# Nanobody substitutions against nuclear transport factor 2

Target, nuclear transport factor 2: MADFQSIAQQFVTFYYQTFDGNRAGLAPLYRDHSMLTFETSAIQGVAGIIEKLTSLPFQKVQHQVSTLDAQPSGEHGGILVLVTGALLVDEEKNPMNYTQTFQLMPDGAGSYFVLNDVFRLIYNA

Starting nanobody, numbered sequentially along its chain: EVQLVESGGGLVQPGRSLTLSCAASGFTIAIFYMGWYRQAPGKQRELVAAIFARHLNNADSVKGRFTISRDNAKNSIYLQMNSLRPEDTALYYCARGPTDEHKVKEFYWGQGTQVTVSS

This is the structural model for those sequences.
């Protein structure tokens, strides 16, 4: 129906496939003014964001998406995306629940970049 | 309504090249995650290469040898496979990302095209 819902779904598919396969490959999705809050760590800029993601203490990860919601963000083509789901990490038996919010912005060349990225593990829901 | 039709598979010698094609109908591919996956006998289906907008993701095992591309005017994606090896032997599937707003895990799949690399 609305293109922003389809774009959000396709972006999240790409994001997690890339994250789970080779998260250094996420660098082109961020800009120098992009921000990531990962748990309580706030980071700005491509180099810092990628360093944070590649330094996470696991070798294998799989994101499972349980819910995805999307809304237009502003009047210039931005998209707000909310994801809830579960992480399977290395040989751990129990998945860890998470939520992640993306704010996607058009890049002016027919694609999108991540302006804001907020990630939280959910421990006792 | 949604259909993905792969073609271009076949039997080739090691070191040779093949181009796979996937023609899509029932939707416009421009804004969709599209990908090539493969499944060898006795193994799980694995990602080979994917494209979303202007972003590409290639599996490590095929980096430098395989290239995914998209032609929006023909509503098609392609996989250029160079320097083929026997371990590339598999059934290759075209995939589109899911459209269920609350379920991201249900890909749309073609029927696959067989690639066999042997001398």
């Amino acid at each position: 129906m609305a293109d922003f819902q389809s774009i959000a779904q396709q972006f999240v598919t790409f994001y997690y496939q890339t994250f789970d396969g080779n998260r250094a490959g996420l660098a082109p999705l961020y800009r120098d003014h992009s921000m990531l809050t990962f748990e309580t760590s706030a980071i700005q800029g491509v180099a810092g964001i990628i360093e944070k993601l590649t330094s996470l203490p696991f070798q294998k990860v799989q994101h499972q998406v349980s819910t995805l919601d999307a809304q237009p963000s502003g009047e210039h083509g931005g998209i707000l995306v909310l994801v809830t789901g579960a992480l399977l990490v290395d040989e751990e038996k129990n998945p860890m629940n998470y939520t992640q919010t993306f704010q996607l912005m058009p890049d002016g060349a027919g694609s999108y970049f991540v302006l804001n990225d907020v990630f939280r593990l959910i421990y006792n829901a | 309504e949604v259909q993905l039709v792969e073609s271009g598979g076949g039997l080739v010698q090691p070191g040779r090249s093949l181009t796979l094609s996937c023609a899509a109908s029932g939707f416009t591919i421009a804004i969709f995650y599209m990908g090539w996956y493969r499944q060898a006998p006795g193994k799980q289906r694995e990602l080979v290469a994917a494209i979303f907008a202007r972003h590409l993701n290639n599996a490590d095992s095929v980096k430098g040898r395989f290239t995914i591309s998209r032609d929006n005017a023909k509503n098609s994606i392609y996989l250029q496979m160079n320097s083929l090896r026997p371990e590339d032997t598999a059934l290759y599937y075209c995939a589109r990302g899911p459209t269920d707003e609350h379920k991201v895990k249900e890909f749309y799949w073609g029927q696959g095209t067989q690639v066999t690399v042997s001398s």

Every structure and outcome here is a computed prediction, not a measurement.

## Candidate 1: F52I and G97N

Binder F52, in CDR2, rests against target Q10, F11 and F14, while G97, in CDR3, grazes target Q10. Is F52I with G97N neutral for binding?

Result: No, it is predicted to be highly detrimental. The model cannot place this candidate reliably, so the starting sequence remains the working design. Losing the aromatic ring, crowding the glycine site, or both could be responsible.

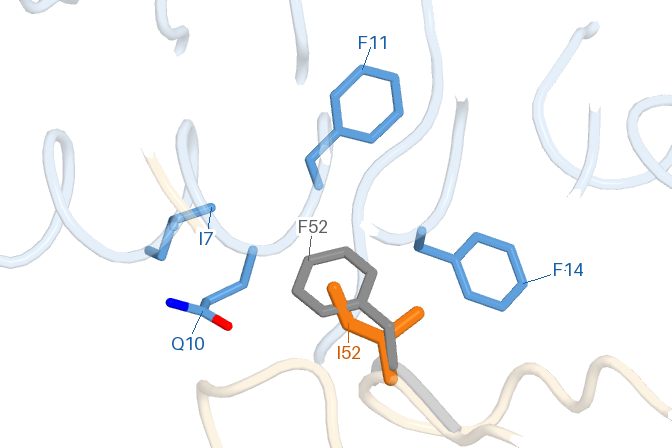
F52I overlaid on the working design's pose near target Q10, F11 and F14, with the old side chain gray, the new one orange and target residues blue. The close-ups each come from a single predicted structure, whose polar contacts are dashed; the description keeps to bonds found in a majority of the models.

## Candidate 2: F52N

This substitution puts a small polar amide where the binder's ring meets target Q10, F11 and F14. Should it bind better or worse than the working design?

Result: Much worse; predicted binding drops, and F52 stays. No dependable pose emerges. Asparagine probably cannot replace the broad hydrophobic face that phenylalanine offers the target's two rings.

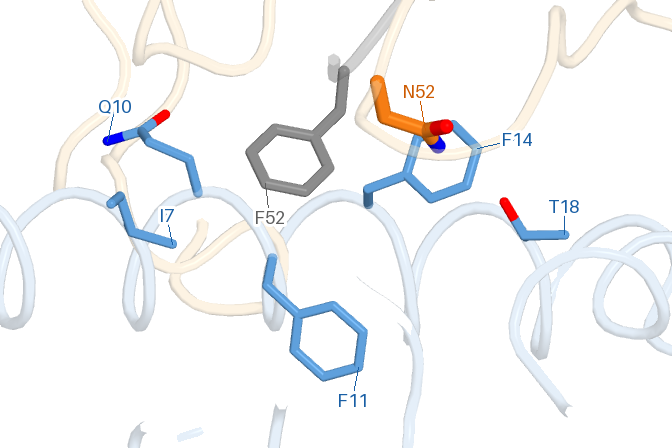
F52N overlaid on the working design's pose, beside target Q10, F11 and F14.

## Candidate 3: R54H and H55V

In CDR2, binder R54 lies against target A109 and S111. Binder H55 touches target F14, P28 and L29 and hydrogen-bonds to S111 and the Y112 backbone. What is the binding outcome of R54H with H55V?

Result: A large predicted reduction, so neither is kept. The binder's placement becomes uncertain. Valine may be too short to fill the space of the histidine ring, though losing arginine could also matter.

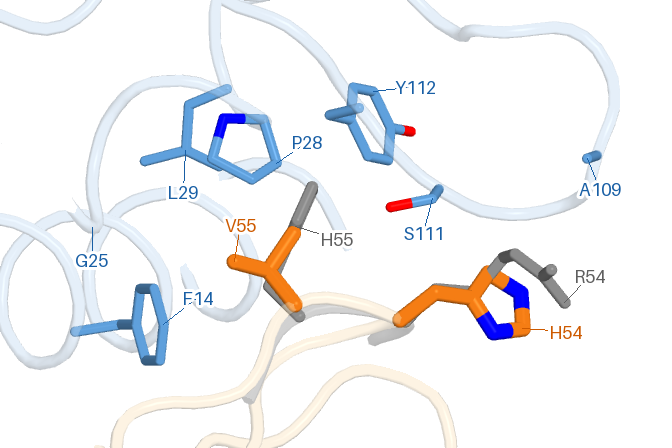
R54H and H55V with target F14, P28, L29, A109, S111 and Y112.

## Candidate 4: A53L and N58Y

Binder A53 touches target S111, while N58, also in CDR2, has no consistent contact. Would A53L with N58Y count as affinity-maturing?

Result: Yes, predicted affinity rises greatly, and this becomes the working design. Binder L53 reaches target Y112 as well as S111, whereas Y58 still has no steady partner. Leucine's extra nonpolar surface is a plausible cause, but neither substitution is tested alone.

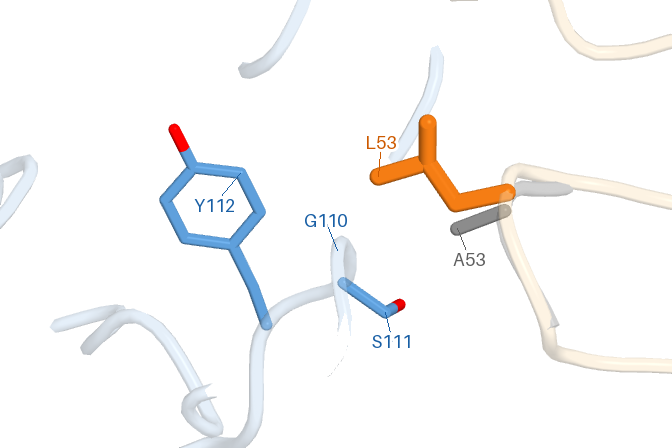
A53L beside target G110, S111 and Y112.

## Candidate 5: R54N and H55P

Binder R54 now hydrogen-bonds to the target A109 backbone and touches A109 and S111. Binder H55 meets target F14 and L29 and bonds to S111 and Y112. Does R54N with H55P gain or lose affinity?

Result: It loses a great deal of predicted affinity and is set aside. No reliable complex is modelled. Proline lacks an aromatic ring and may distort CDR2, while asparagine lacks arginine's reach.

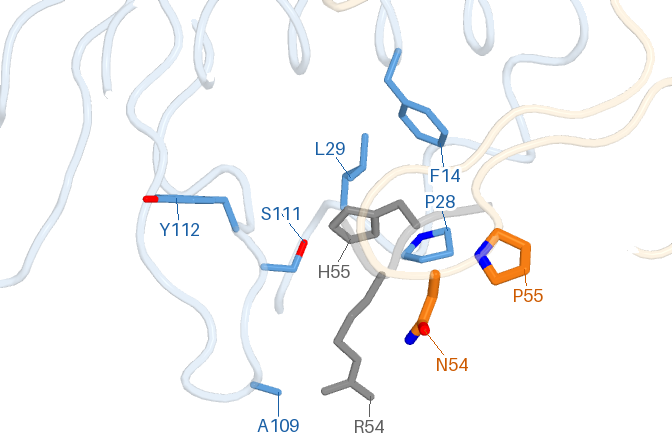
R54N and H55P overlaid on the working design's pose near target F14, L29, A109, S111 and Y112.

## Candidate 6: A30R

Binder A30, in CDR1, makes no lasting contact with the target. Is A30R neutral as far as binding goes?

Result: No, it is predicted to be beneficial, and R30 joins the working design. The arginine just brushes target D3. Attraction between opposite charges may help, although so light a contact does not establish a salt bridge.

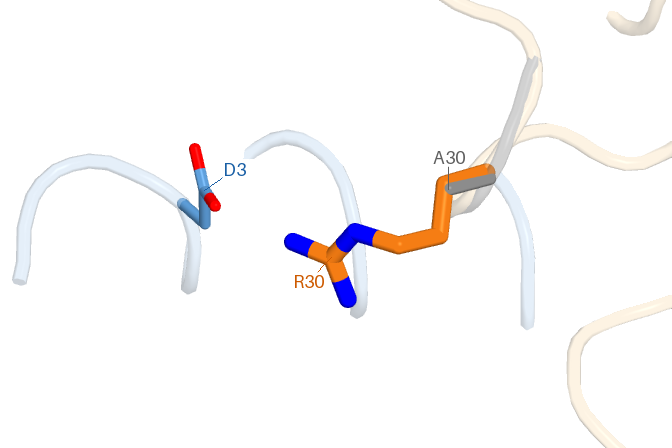
A30R near target D3.

## Candidate 7: P98S

Binder P98, in CDR3, leans on target T13 and hydrogen-bonds through its backbone to target Q10. Should P98S bind better or worse than the working design?

Result: Neither; predicted binding is about the same, so the substitution is not adopted. The S98 backbone bonds to target Q9 and Q10, but the T13 packing disappears. The gain and loss may cancel.

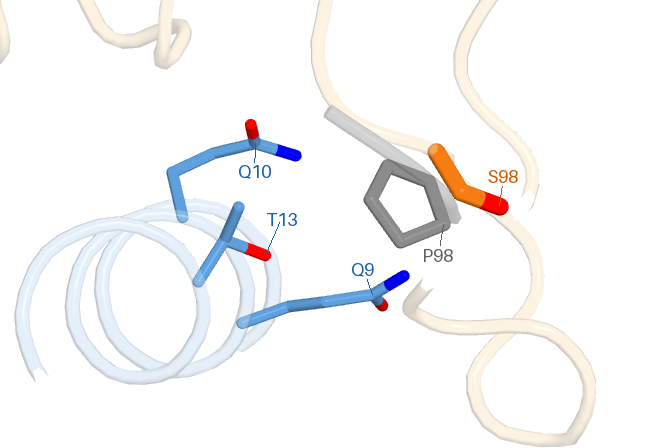
P98S with target Q9, Q10 and T13.

## Candidate 8: N57Q and G97T

Binder N57, in CDR2, sits against target F14 and T18 and hydrogen-bonds to T18. Binder G97 skims target Q10 and T13. What is the binding outcome of N57Q with G97T?

Result: A steep predicted reduction, leaving the working design unchanged. There is no trustworthy pose to inspect. Both substitutions add bulk near the target helix, so crowding at either site is possible.

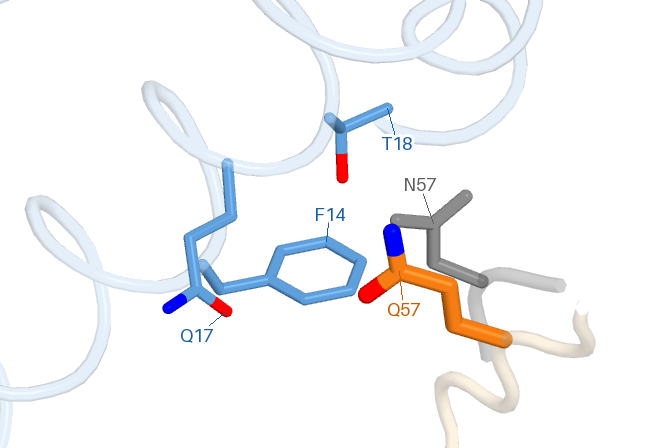
N57Q beside target F14, Q17 and T18.

## Candidate 9: G97S

Here only binder G97 changes, gaining a small side chain where it lightly touches target Q10 and T13. Would G97S mature affinity?

Result: No, it severely erodes predicted affinity, and glycine stays. Even serine leaves the model without a convincing pose. The site probably lacks room for a side chain or needs a backbone shape that favors glycine, which would also fit the losses with G97N and G97T.

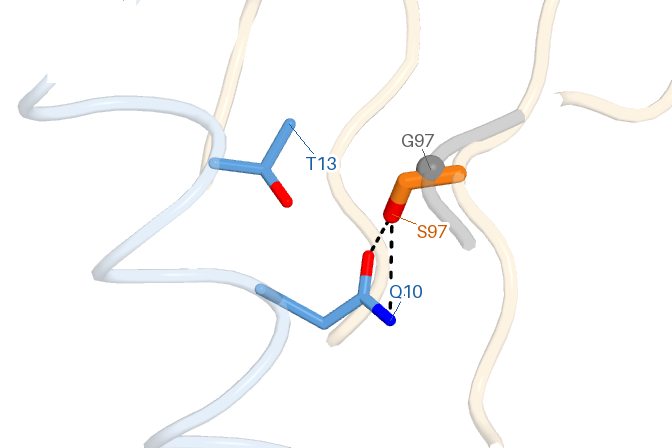
G97S near target Q10 and T13.

## Candidate 10: F32Y and F107K

Binder F32, in CDR1, contacts target Q10, and binder F107, in CDR3, covers target T13 and Q17. Does F32Y with F107K gain or lose affinity?

Result: It loses heavily in predicted affinity, and both phenylalanines remain. The modelled arrangement is too uncertain to give contacts. Lysine trades a flat packing surface for a flexible, charged chain, and tyrosine adds a hydroxyl that may not fit. Either could explain the loss.

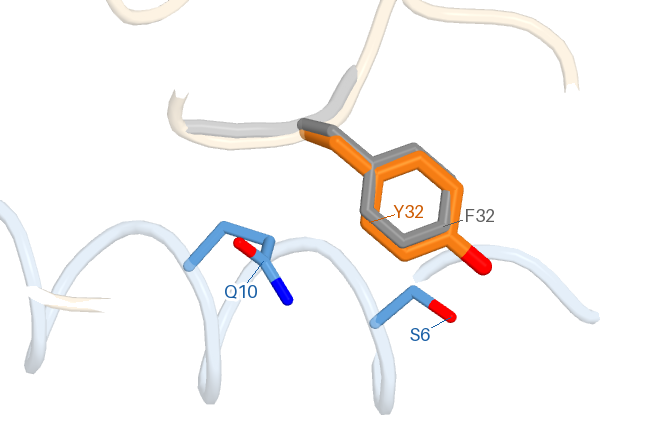
F32Y overlaid on the working design's pose beside target S6 and Q10.

## Candidate 11: P98S and K105G

Binder P98 contacts target Q10 and T13, while K105, further along CDR3, only grazes target V65 and S66. Is P98S with K105G a neutral change?

Result: No, it is predicted to be beneficial, and both enter the working design. Binder S98 keeps the backbone bond to target Q10, G105 brushes target T13, and binder V104 gains packing against target V12 and L68.

Since P98S alone is neutral, K105G probably drives the gain, by itself or together with serine. Glycine's flexibility may let the neighboring valine settle onto this hydrophobic patch.

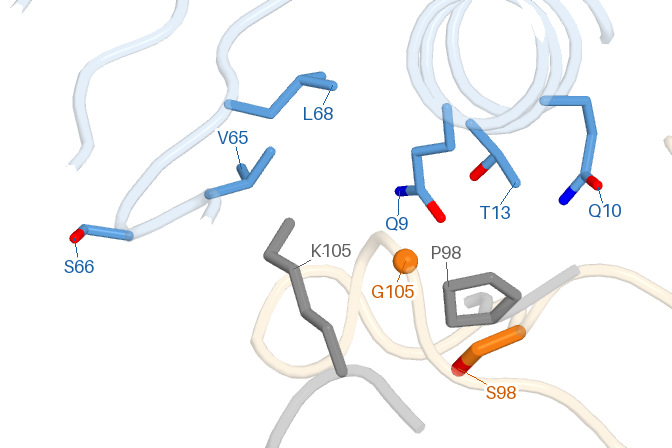
P98S and K105G with target Q9, Q10, T13, V65, S66 and L68.

## Candidate 12: Y33F and H55F

Binder Y33, in CDR1, spans target Q10, T13, F14 and Q17, with a backbone bond to Q10. Binder H55 touches target F14 and L29 and bonds to S111 and Y112. Should Y33F with H55F bind better or worse?

Result: Neither; predicted binding is about the same, and the working design stands. Binder F33 preserves the tyrosine's contacts. F55 loses both hydrogen bonds but lies against target F14, P28 and L29, suggesting that a ring may be the main need here.

Binder R54 may also compensate. It leaves target A109, bonds to the target P28 backbone and forms a salt bridge with target D107, though it also nears the positive charge of target R31.

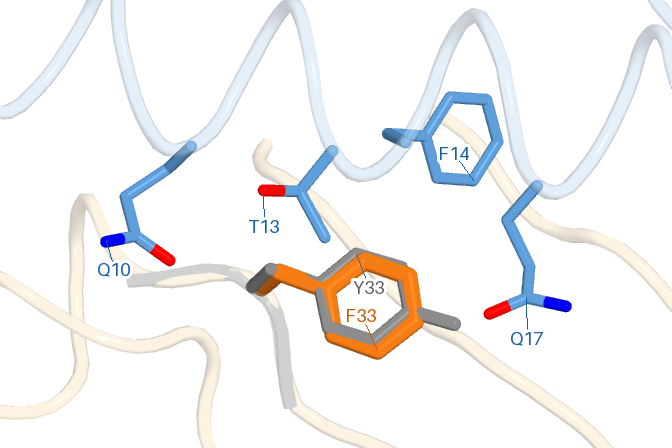
Y33F against target Q10, T13, F14 and Q17.

## Candidate 13: N57K

A long, positive side chain replaces the short binder amide that touches target F14 and T18 and bonds to T18. What is the binding outcome of N57K?

Result: A large predicted reduction, so N57 stays. Lysine keeps the F14 contact and T18 bond but no longer packs against T18. Two hydrogen bonds vanish elsewhere: binder framework Y37 to target Q17, and binder H55 to the target Y112 backbone. Accommodating lysine seems to disturb the wider interface.

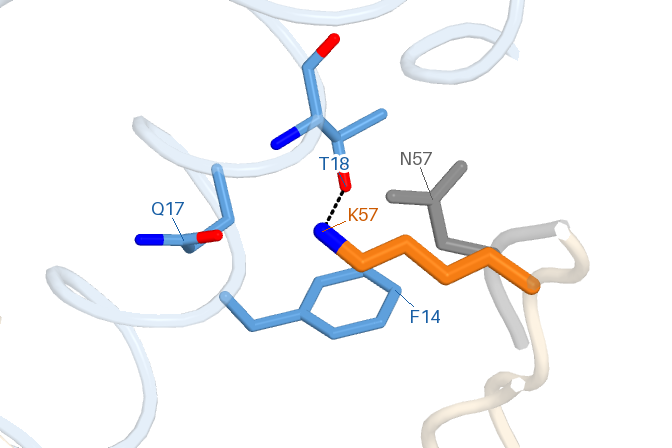
N57K beside target F14, Q17 and T18.

## Candidate 14: I31T and Y33F

In CDR1, binder I31 meets target I7, and Y33 lies along target Q10, T13, F14 and Q17. Would I31T with Y33F count as affinity-maturing?

Result: No, predicted affinity stays flat, and neither is carried forward. Both new residues keep the old contacts. Threonine's branched shape may suffice beside target I7, and the tyrosine hydroxyl again appears dispensable.

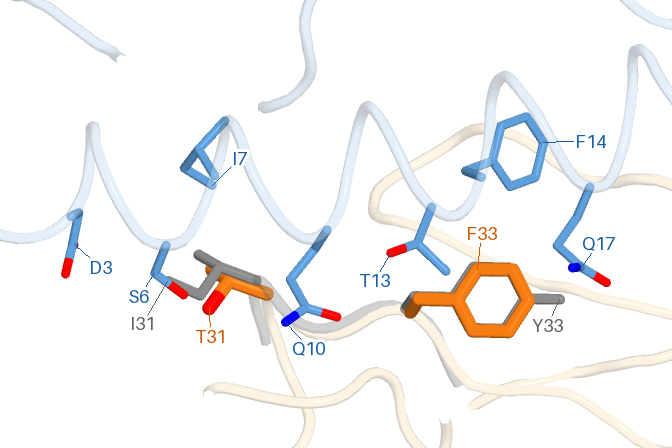
I31T and Y33F with target I7, Q10, T13, F14 and Q17.

## Candidate 15: L53H and F107Y

Binder L53 rests on target S111 and Y112, and binder F107 on target T13 and Q17. Does L53H with F107Y gain or lose affinity?

Result: It loses predicted affinity and is not kept. Binder H53 retains leucine's contacts and bonds to the target G110 backbone. Y107 still touches target T13 but trades Q17 packing for a hydrogen bond. Binder L47 gains contact with target Q17, while N57 loses its bond to target T18. The new bonds may not repay the cost of burying polar groups, but the contacts do not settle the cause.

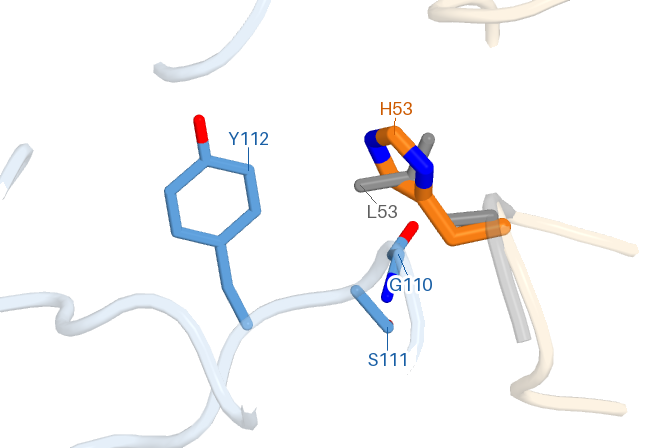
L53H beside target G110, S111 and Y112.

## The final design

Candidate 11 is the best overall. It carries A30R, A53L, N58Y, P98S and K105G, has a confidently modelled interface, and is predicted to bind far better than the start.

Final sequence: EVQLVESGGGLVQPGRSLTLSCAASGFTIRIFYMGWYRQAPGKQRELVAAIFLRHLNYADSVKGRFTISRDNAKNSIYLQMNSLRPEDTALYYCARGSTDEHKVGEFYWGQGTQVTVSS

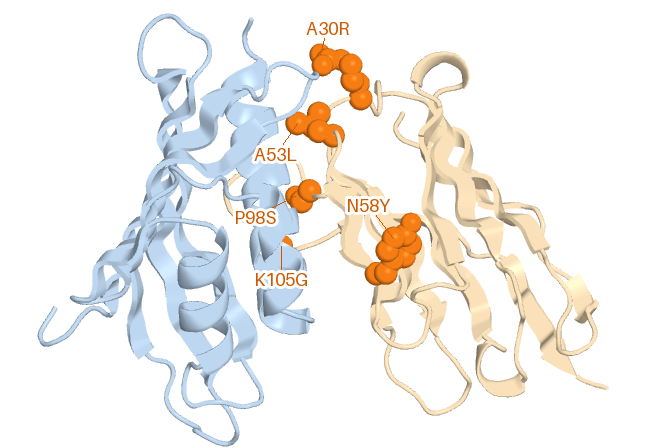
The final complex, with the target pale blue, the binder pale orange and side chains that differ from the start as orange spheres.

## What this target wants from a binder

The predictions favor aromatic side chains along the target helix bearing Q10, F11, T13, F14 and Q17. Binder F32, Y33, F52 and F107 supply them, and Y37 adds a hydrogen bond. Nearby, the binder does best with glycine at 97 and a short amide at 57.

Around target S111 and Y112, the favored designs have leucine at binder position 53, introduced together with Y58, arginine at 54 and an aromatic ring at 55. They also place R30 near target D3, and a flexible G105 beside V104, which covers target V12, V65 and L68.

The predictions argue most directly against a small polar residue at binder position 52, a side chain at 97 and lysine at 57. Paired substitutions also caution against valine or proline at 55, lysine at 107, and added polarity at 53 and 107 together, even when new hydrogen bonds form.